# Substitutions in a minibinder against a Deinococcus universal stress protein

The target is a nucleotide-binding universal stress protein of the UspA family, from Deinococcus.

Target sequence: MFRQVLVPVDFGVCSVRAVHHACDLVRAIGGSLTLLHVLEDVEDTSPDGEAARRAESRLRTLAGRSRRPAHVVVEPGHGRPVAQVILAVAARLRAELLVLGPHGQADPDSRQLGRVTRDLLLEARLPVQVVPGRWPLPGPPGARWRMLAGEG

Starting binder sequence: MLPIELILEGDSIGLKIEVPDEYGVTRHEVKEISPTENELILDFGDRRRVYSIARDGKRYYIDTEQHGLLVFQNKEQFKENAEEYLRFLIDKDR

Structure prediction before any mutation:
């Protein structure tokens, strides 16, 4: 059962909604929640750097607002695609579910799936939940999986 | 808590939902999940909710308007998790 839930967070409204969904899930069925932020800033990705400390503080604040204890992870990207970093962390933590928003902070109102979300849907080997943002997920209601099934 | 049971025989996947007699949830049984989508429609009085369950190749999907899309990468992931997850979604909508 989904006892190890991972939520990638870029601090946009979509990822916050994903965190709330995951909090409700672990409250209902038990298990642990990990919030992950990938540091894309190559200027200061050290674990003890100011970017890492700032990200960790923001994650802990978000976890506190959700009224659910959560583990927090800040992971340097080192130039890798963000989806690959997320999947590497998911494997390391033995995550059983990824919970995502439909797109990132830069384009929270898009009617299209963001690049990270699309890459994770194509490449993940664990279950993936995409929580709706402001707009319905792309595709006809009840048939969105058909758009993903053509990815092969 | 709404009793939900997945029924798995060979390649067939079914869903059985037992509803308390007093109010609310439409009883539904799906014997096979195939490339054609199967919909569970529940009436909560002032609103209706649709939970679409589909299979394509090795992947399984739960697609809902209110909670988005969940993708299971294989049958084992679906067998292990789908029943409790669907119950979670339905309970959240109640």
């Amino acid at each position: 059962m989904f006892r190890q839930v991972l939520v990638p967070v870029d601090f946009g409204v979509c990822s916050v909604r994903a965190v709330h969904h995951a909090c409700d899930l672990v409250r209902a069925i038990g298990g642990s929640l990990t919030l992950l932020h990938v540091l894309e800033d190559v200027e200061d990705t050290s674990p003890d750097g100011e970017a890492a400390r700032r990200a960790e503080s923001r994650l802990r604040t978000l976890a506190g607002r959700s009224r659910r204890p959560a583990h927090v992870v800040v992971e340097p990207g080192h130039g890798r695609p963000v989806a690959q970093v997320i999947l590497a962390v998911a494997a390391r933590l033995r995550a059983e579910l990824l919970v995502l928003g439909p797109h990132g902070q830069a384009d929270p109102d898009s009617r299209q799936l963001g690049r990270v979300t699309r890459d994770l849907l194509l490449e993940a080997r664990l279950p993936v939940q995409v929580v709706p943002g402001r707009w319905p997920l792309p595709g006809p209601p009840g048939a969105r999986w058909r758009m993903l099934a053509g990815e092969g | 808590m709404l009793p939900i049971e997945l029924i798995l025989e060979g390649d067939s996947i079914g869903l059985k939902i037992e509803v308390p007699d007093e109010y609310g949830v439409t009883r539904h049984e799906v014997k096979e999940i195939s490339p054609t989508e199967n919909e569970l429609i529940l009436d909560f009085g002032d609103r209706r909710r649709v939970y679409s369950i589909a299979r394509d190749g090795k992947r399984y999907y739960i697609d809902t308007e209110q909670h988005g899309l969940l993708v299971f990468q294989n049958k084992e992931q679906f067998k292990e998790n789908a029943e409790e997850y669907l119950r979670f979604l339905i309970d959240k909508d109640r």

All structures and binding outcomes here were computed, and none was measured.

Trial 1. Proline in place of the binder's Glu84 was predicted to impair binding severely relative to the parent (the best design so far, here the starting one). Glu84, in the binder's helix, had rested against target Met1 and Ile29, whereas the variant could not be placed reliably. Proline cannot donate a backbone hydrogen bond and probably distorted the helix.

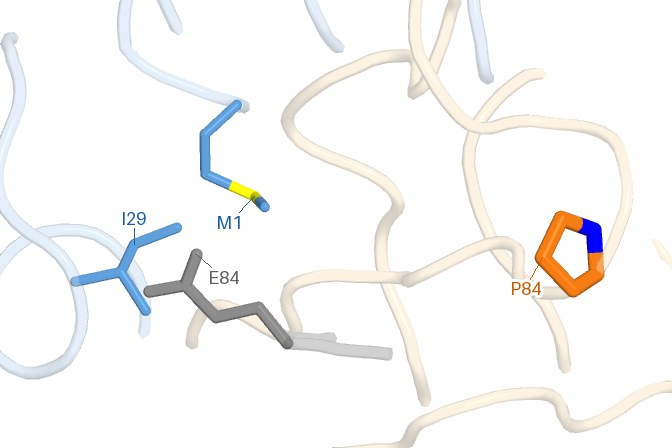
Proline in place of Glu84, laid onto the parent's pose near target Met1 and Ile29, with the old side chain gray, the new one orange and target residues blue. Dashes in these pictures mark polar contacts in a single prediction; the description keeps to bonds found in a majority of the models.

Trial 2. With glutamine in place of Tyr85, the binder was predicted to bind far worse. From the helix, the tyrosine had lain against target Phe2 and Leu25 and hydrogen-bonded to His21 and Gln129. Glutamine kept no lasting contact, the pose shifted, and binder Glu37, Asp56 and Leu69 lost interactions too. A polar side chain without the ring was apparently insufficient.

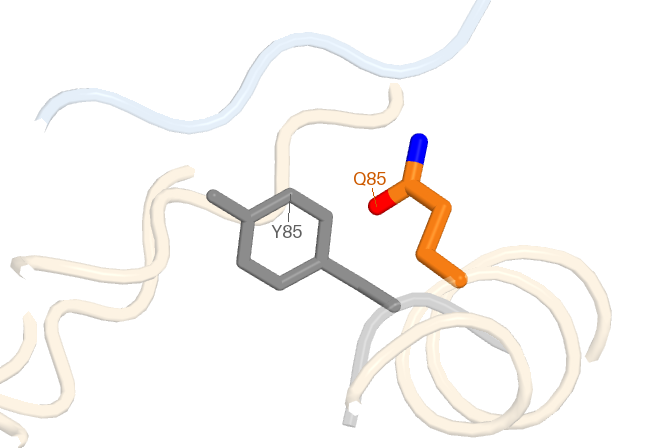
Glutamine in place of Tyr85, with the parent laid onto the new pose and no target residue near enough to draw.

Trial 3. Proline in place of the binder's Val71 underperformed by a wide margin in silico. Val71 had paired its strand with the target's through a backbone hydrogen bond to Val128. The variant had no dependable pose, plausibly because proline lacks the amide hydrogen and flexibility that strand pairing uses.

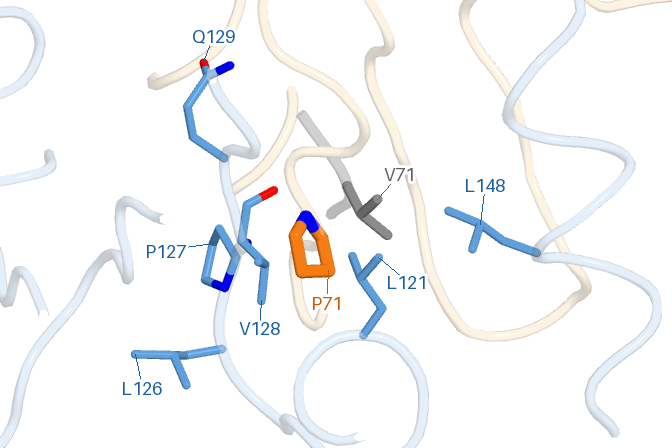
Proline in place of Val71, laid onto the parent's pose near target Leu121, Leu126, Pro127, Val128, Gln129 and Leu148.

Trial 4. Valine in place of Gly68, on the same binder strand, left predicted binding about the same. Glycine had only skimmed the target, while valine settled against its His21, Gln129, Val130 and Val131. However, binder His67 and Leu69 lost their backbone hydrogen bonds to target Gln129, which may have offset the added packing. Glycine was retained.

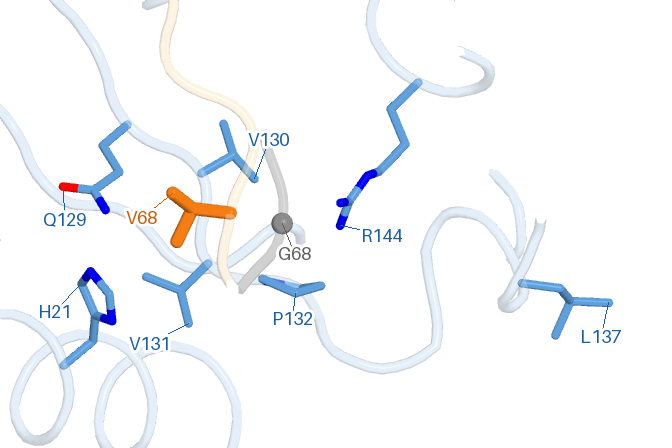
Valine in place of Gly68, with target His21, Gln129, Val130, Val131, Pro132, Leu137 and Arg144.

Trial 5. Asparagine in place of the binder's Leu89 was predicted to diminish binding sharply. This helix residue had merely brushed target His21, yet the variant's placement became uncertain. So light a contact does not explain the loss. Leucine may support the binder's fold or suit the largely nonpolar surroundings better than a polar amide does.

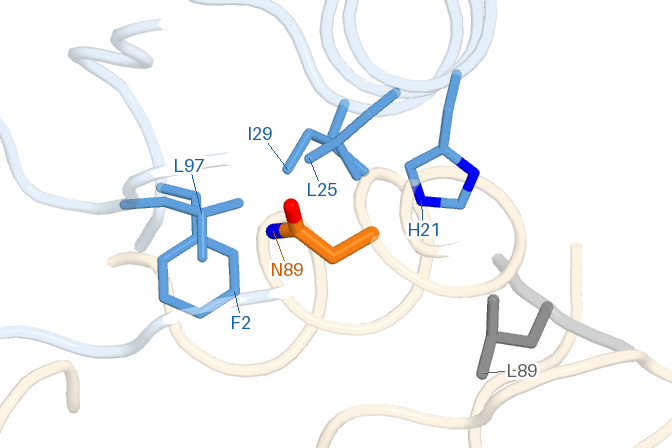
Asparagine in place of Leu89, laid onto the parent's pose near target Phe2, His21, Leu25, Ile29 and Leu97.

Trial 6. Lysine in place of Arg59, in a binder strand, performed on a par with the parent in silico and was not kept. Arginine had grazed target Leu121 and Leu122, and lysine grazed only Leu121. Exchanging one long, positive side chain for another seemed to matter little at this margin of the interface.

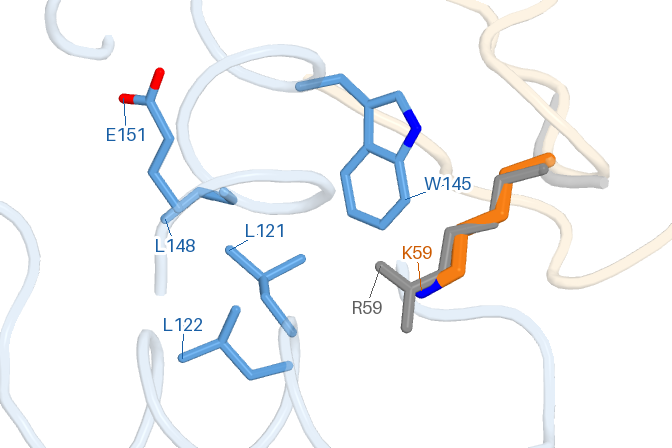
Lysine in place of Arg59, with target Leu121, Leu122, Trp145, Leu148 and Glu151.

Trial 7. Arginine in place of the binder's Gln77 was predicted to impair binding. From the helix, glutamine had hydrogen-bonded to the backbone of target Arg125 and leaned on Leu126 and Pro127. Arginine kept only the Pro127 contact. The shorter, neutral amide probably fitted this loop better, and new packing by binder Arg59, Leu69 and Tyr85 did not compensate.

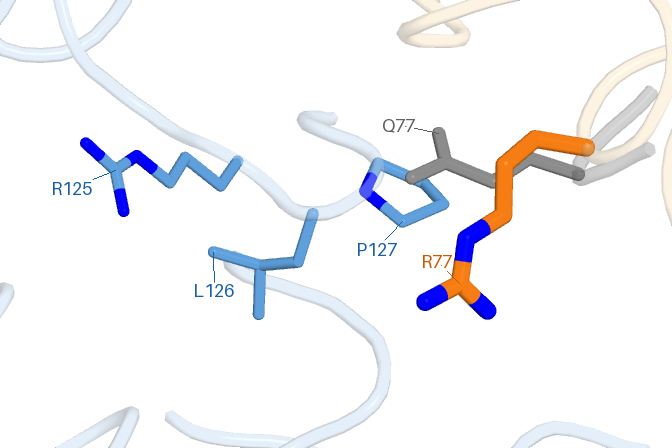
Arginine in place of Gln77, with target Arg125, Leu126 and Pro127.

Trial 8. Serine in place of the binder's Tyr85 was predicted to bind much worse, and no trustworthy pose emerged. Serine retains a hydroxyl, but is presumably too short to carry it to target His21 and Gln129, and it has no ring to cover Phe2 and Leu25.

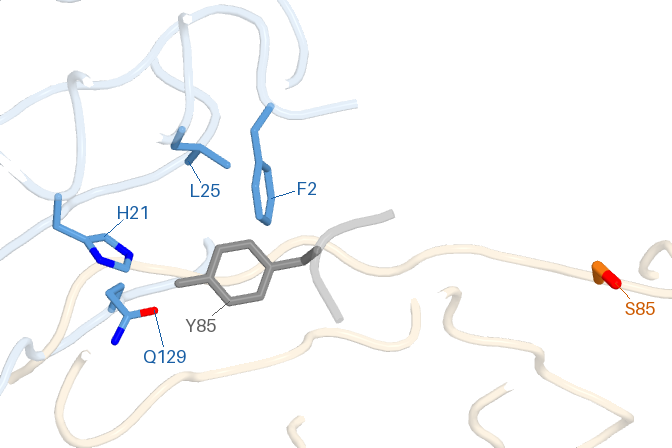
Serine in place of Tyr85, laid onto the parent's pose near target Phe2, His21, Leu25 and Gln129.

Trial 9. Serine in place of Thr64, in a binder strand, was predicted to improve binding, and this variant became the parent. Threonine had lightly touched target Arg144, while serine made no persistent contact. Elsewhere, binder Leu70 gained packing against target Phe2 and Pro127, while binder Glu37 lost its contact with target Gly142 and binder Asp63 its hydrogen bond to the target's Arg144 backbone. Removing a methyl group may have let the sheet settle differently, but the contacts give no clear cause.

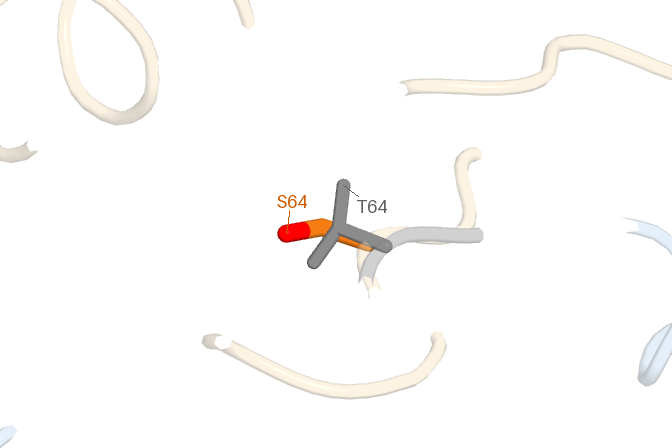
Serine in place of Thr64, with no target residue near enough to draw.

Trial 10. Arginine in place of the binder's Leu70 underperformed the new parent in silico. From the pairing strand, leucine had nestled against target Phe2, Pro127, Val128 and Gln129. Arginine reached target Leu97 and hydrogen-bonded to Gln129 but gave up the others. Binder Leu69 also lost its backbone bond to Gln129, and binder Tyr85 its contact with Phe2. A long, charged side chain seemed ill suited to this mostly nonpolar spot.

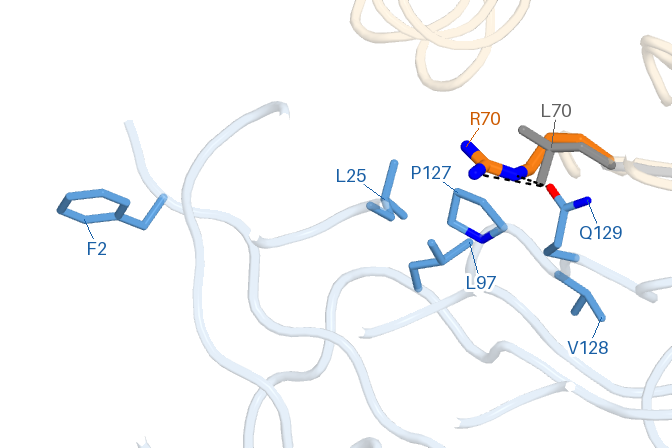
Arginine in place of Leu70, with target Phe2, Leu25, Leu97, Pro127, Val128 and Gln129.

Trial 11. With arginine in place of Glu84, the binder was predicted to bind worse. Glutamate had rested on target Ile29, which arginine hardly reached, and a new hydrogen bond from binder Glu80 to the target's Met1 backbone did not make up the difference. Arginine suits helices, unlike the proline tried earlier, so weaker packing or a positive charge near target Arg3 may explain this milder loss.

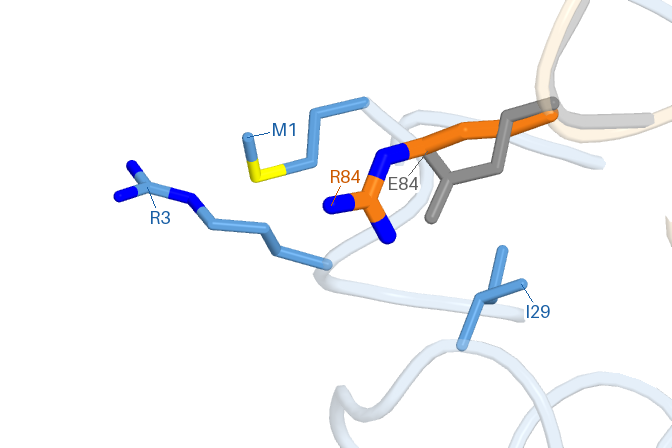
Arginine in place of Glu84, with target Met1, Arg3 and Ile29.

Trial 12. Alanine in place of Asp56, in a binder strand, made no appreciable difference to predicted binding and was not adopted. Aspartate had touched target Ala149, and alanine touched Trp145 instead. The carboxylate appeared dispensable beside this nonpolar face of the target's helix.

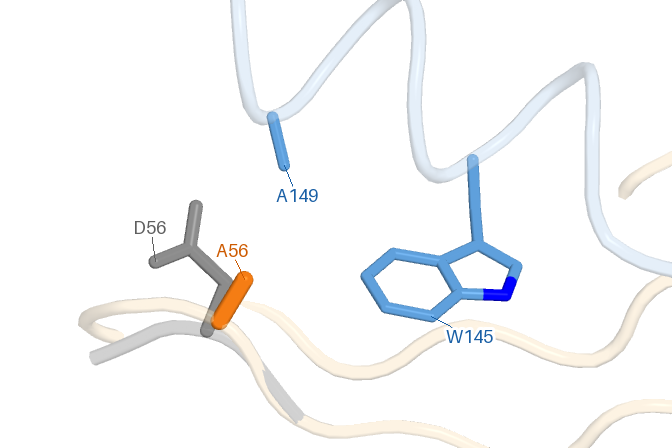
Alanine in place of Asp56, with target Trp145 and Ala149.

Trial 13. Aspartate in place of Glu22, in a binder loop, was predicted to boost binding, and the variant became the parent, with Ser64 retained. Neither residue made sustained contact with the target, so the contacts do not explain the gain. The shorter side chain, with the same charge, may have favored a useful loop shape.

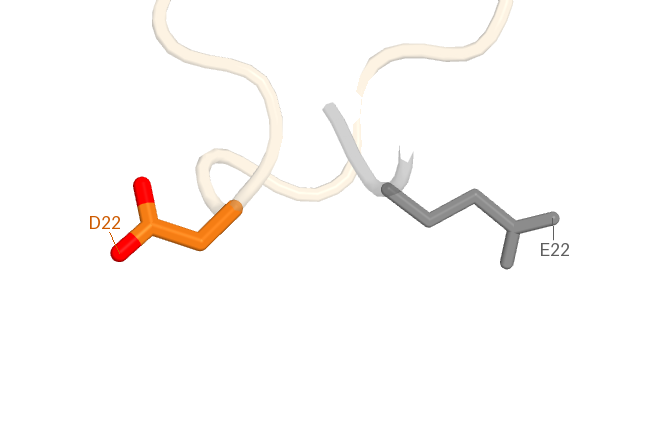
Aspartate in place of Glu22, with the parent laid onto the new pose and no target residue near enough to draw.

Trial 14. Aspartate in place of Lys92, in the binder's helix, roughly matched the parent in silico and was not carried forward. The lysine's salt bridge to target Asp24 disappeared, and binder Asn81, Glu84 and Tyr85 each lost an interaction. Meanwhile binder Arg59 gained a hydrogen bond to the target's Leu121 backbone, and binder Ser64 and Leu69 engaged target Arg144. Those gains may have balanced the losses, or the salt bridge may have contributed little.

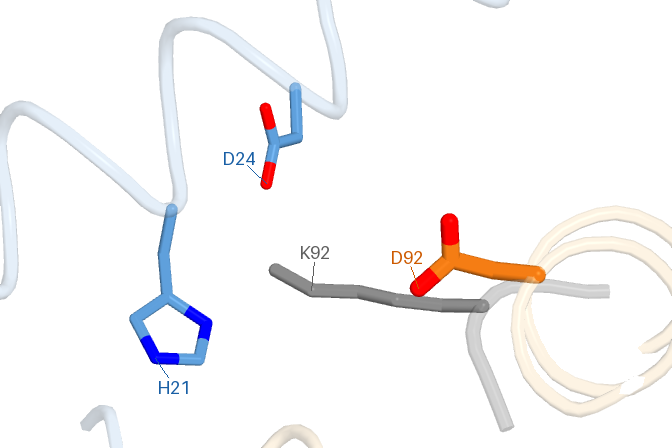
Aspartate in place of Lys92, with target His21 and Asp24.

Trial 15. Glycine in place of the binder's Tyr85 was predicted to diminish binding greatly, leaving no credible pose. Nothing remained to cover target Phe2 and Leu25 or bond with His21 and Gln129. Glycine can also loosen a helix, but the similar losses with glutamine and serine suggested the missing tyrosine side chain as the common cause.

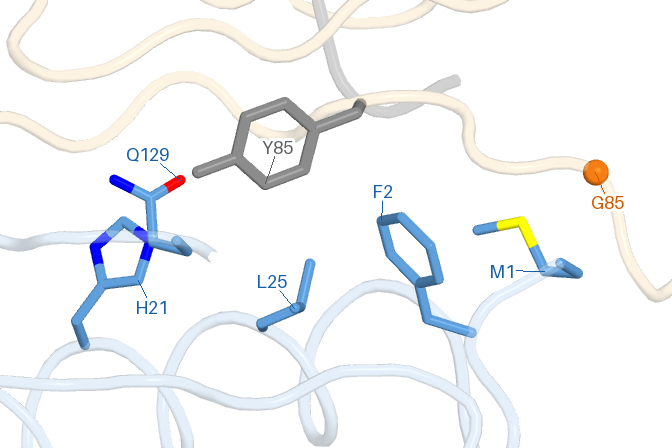
Glycine in place of Tyr85, laid onto the parent's pose near target Met1, Phe2, His21, Leu25 and Gln129.

Trial 16. With valine in place of Glu37, in a binder strand, predicted binding was essentially unchanged, and the parent stood. Valine preserved the contact with target Trp145 but lost the salt bridge to Arg146, while binder Asp63 gained a hydrogen bond to the target's Arg144 backbone. This charge pair also seemed expendable.

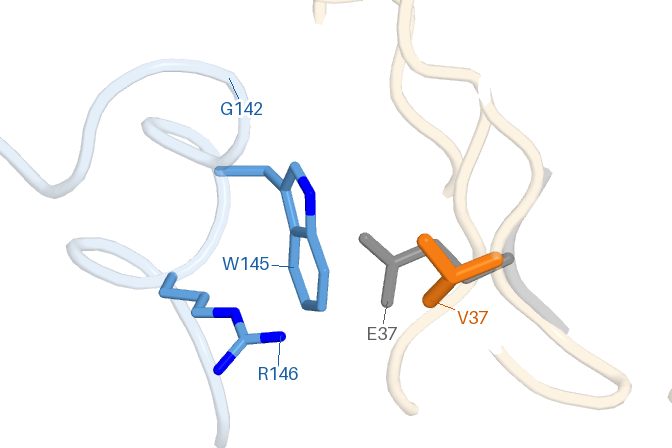
Valine in place of Glu37, with target Gly142, Trp145 and Arg146.

The best design overall carried serine in place of Thr64 and aspartate in place of Glu22. It far outperformed the starting binder in silico, and its interface was modelled with confidence.

Final binder sequence: MLPIELILEGDSIGLKIEVPDDYGVTRHEVKEISPTENELILDFGDRRRVYSIARDGKRYYIDSEQHGLLVFQNKEQFKENAEEYLRFLIDKDR

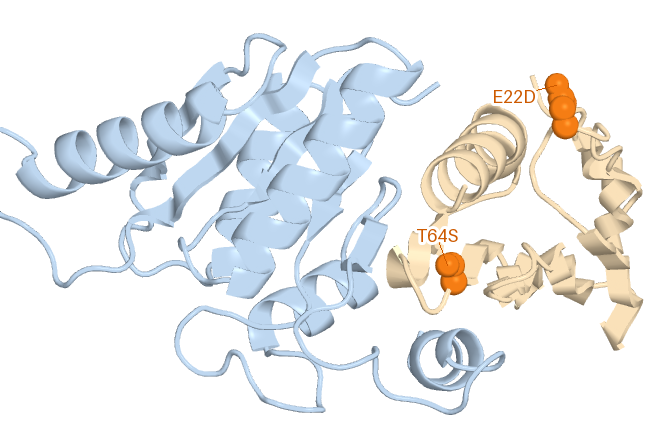
The whole final complex, with the target pale blue, the binder pale orange and the side chains that differ from the start as orange spheres.

The predictions favored a binder that paired a strand with target Val128 to Val130 and laid a helix over Phe2, His21 and Leu25. In the strand, binder Leu69 and Val71 supplied backbone hydrogen bonds, and position 70 did better with nonpolar leucine than with arginine. In the helix, the clearest preference was for Tyr85, with its ring and far-reaching hydroxyl, over glutamine, serine or glycine. The models also preferred neutral Gln77, hydrophobic Leu89 and acidic Glu84. Binder Gln73 against the target's Ala124 to Leu126 loop, Phe88 on its His21 to Ala28 helix, and Ala54, Tyr61 and Asp63 around its Arg144 and Trp145 completed much of the interface, but were never varied.

The predictions argued against proline at binder positions 71 and 84, arginine at 70, 77 and 84, and asparagine at 89. Positions 37, 56, 59, 68 and 92 each tolerated the substitution tried, even when it removed a salt bridge. Both computed gains came from slightly smaller side chains, Ser64 and Asp22, that made no lasting target contact. The predictions thus favored preserving the paired strand and the tyrosine while making conservative changes around them.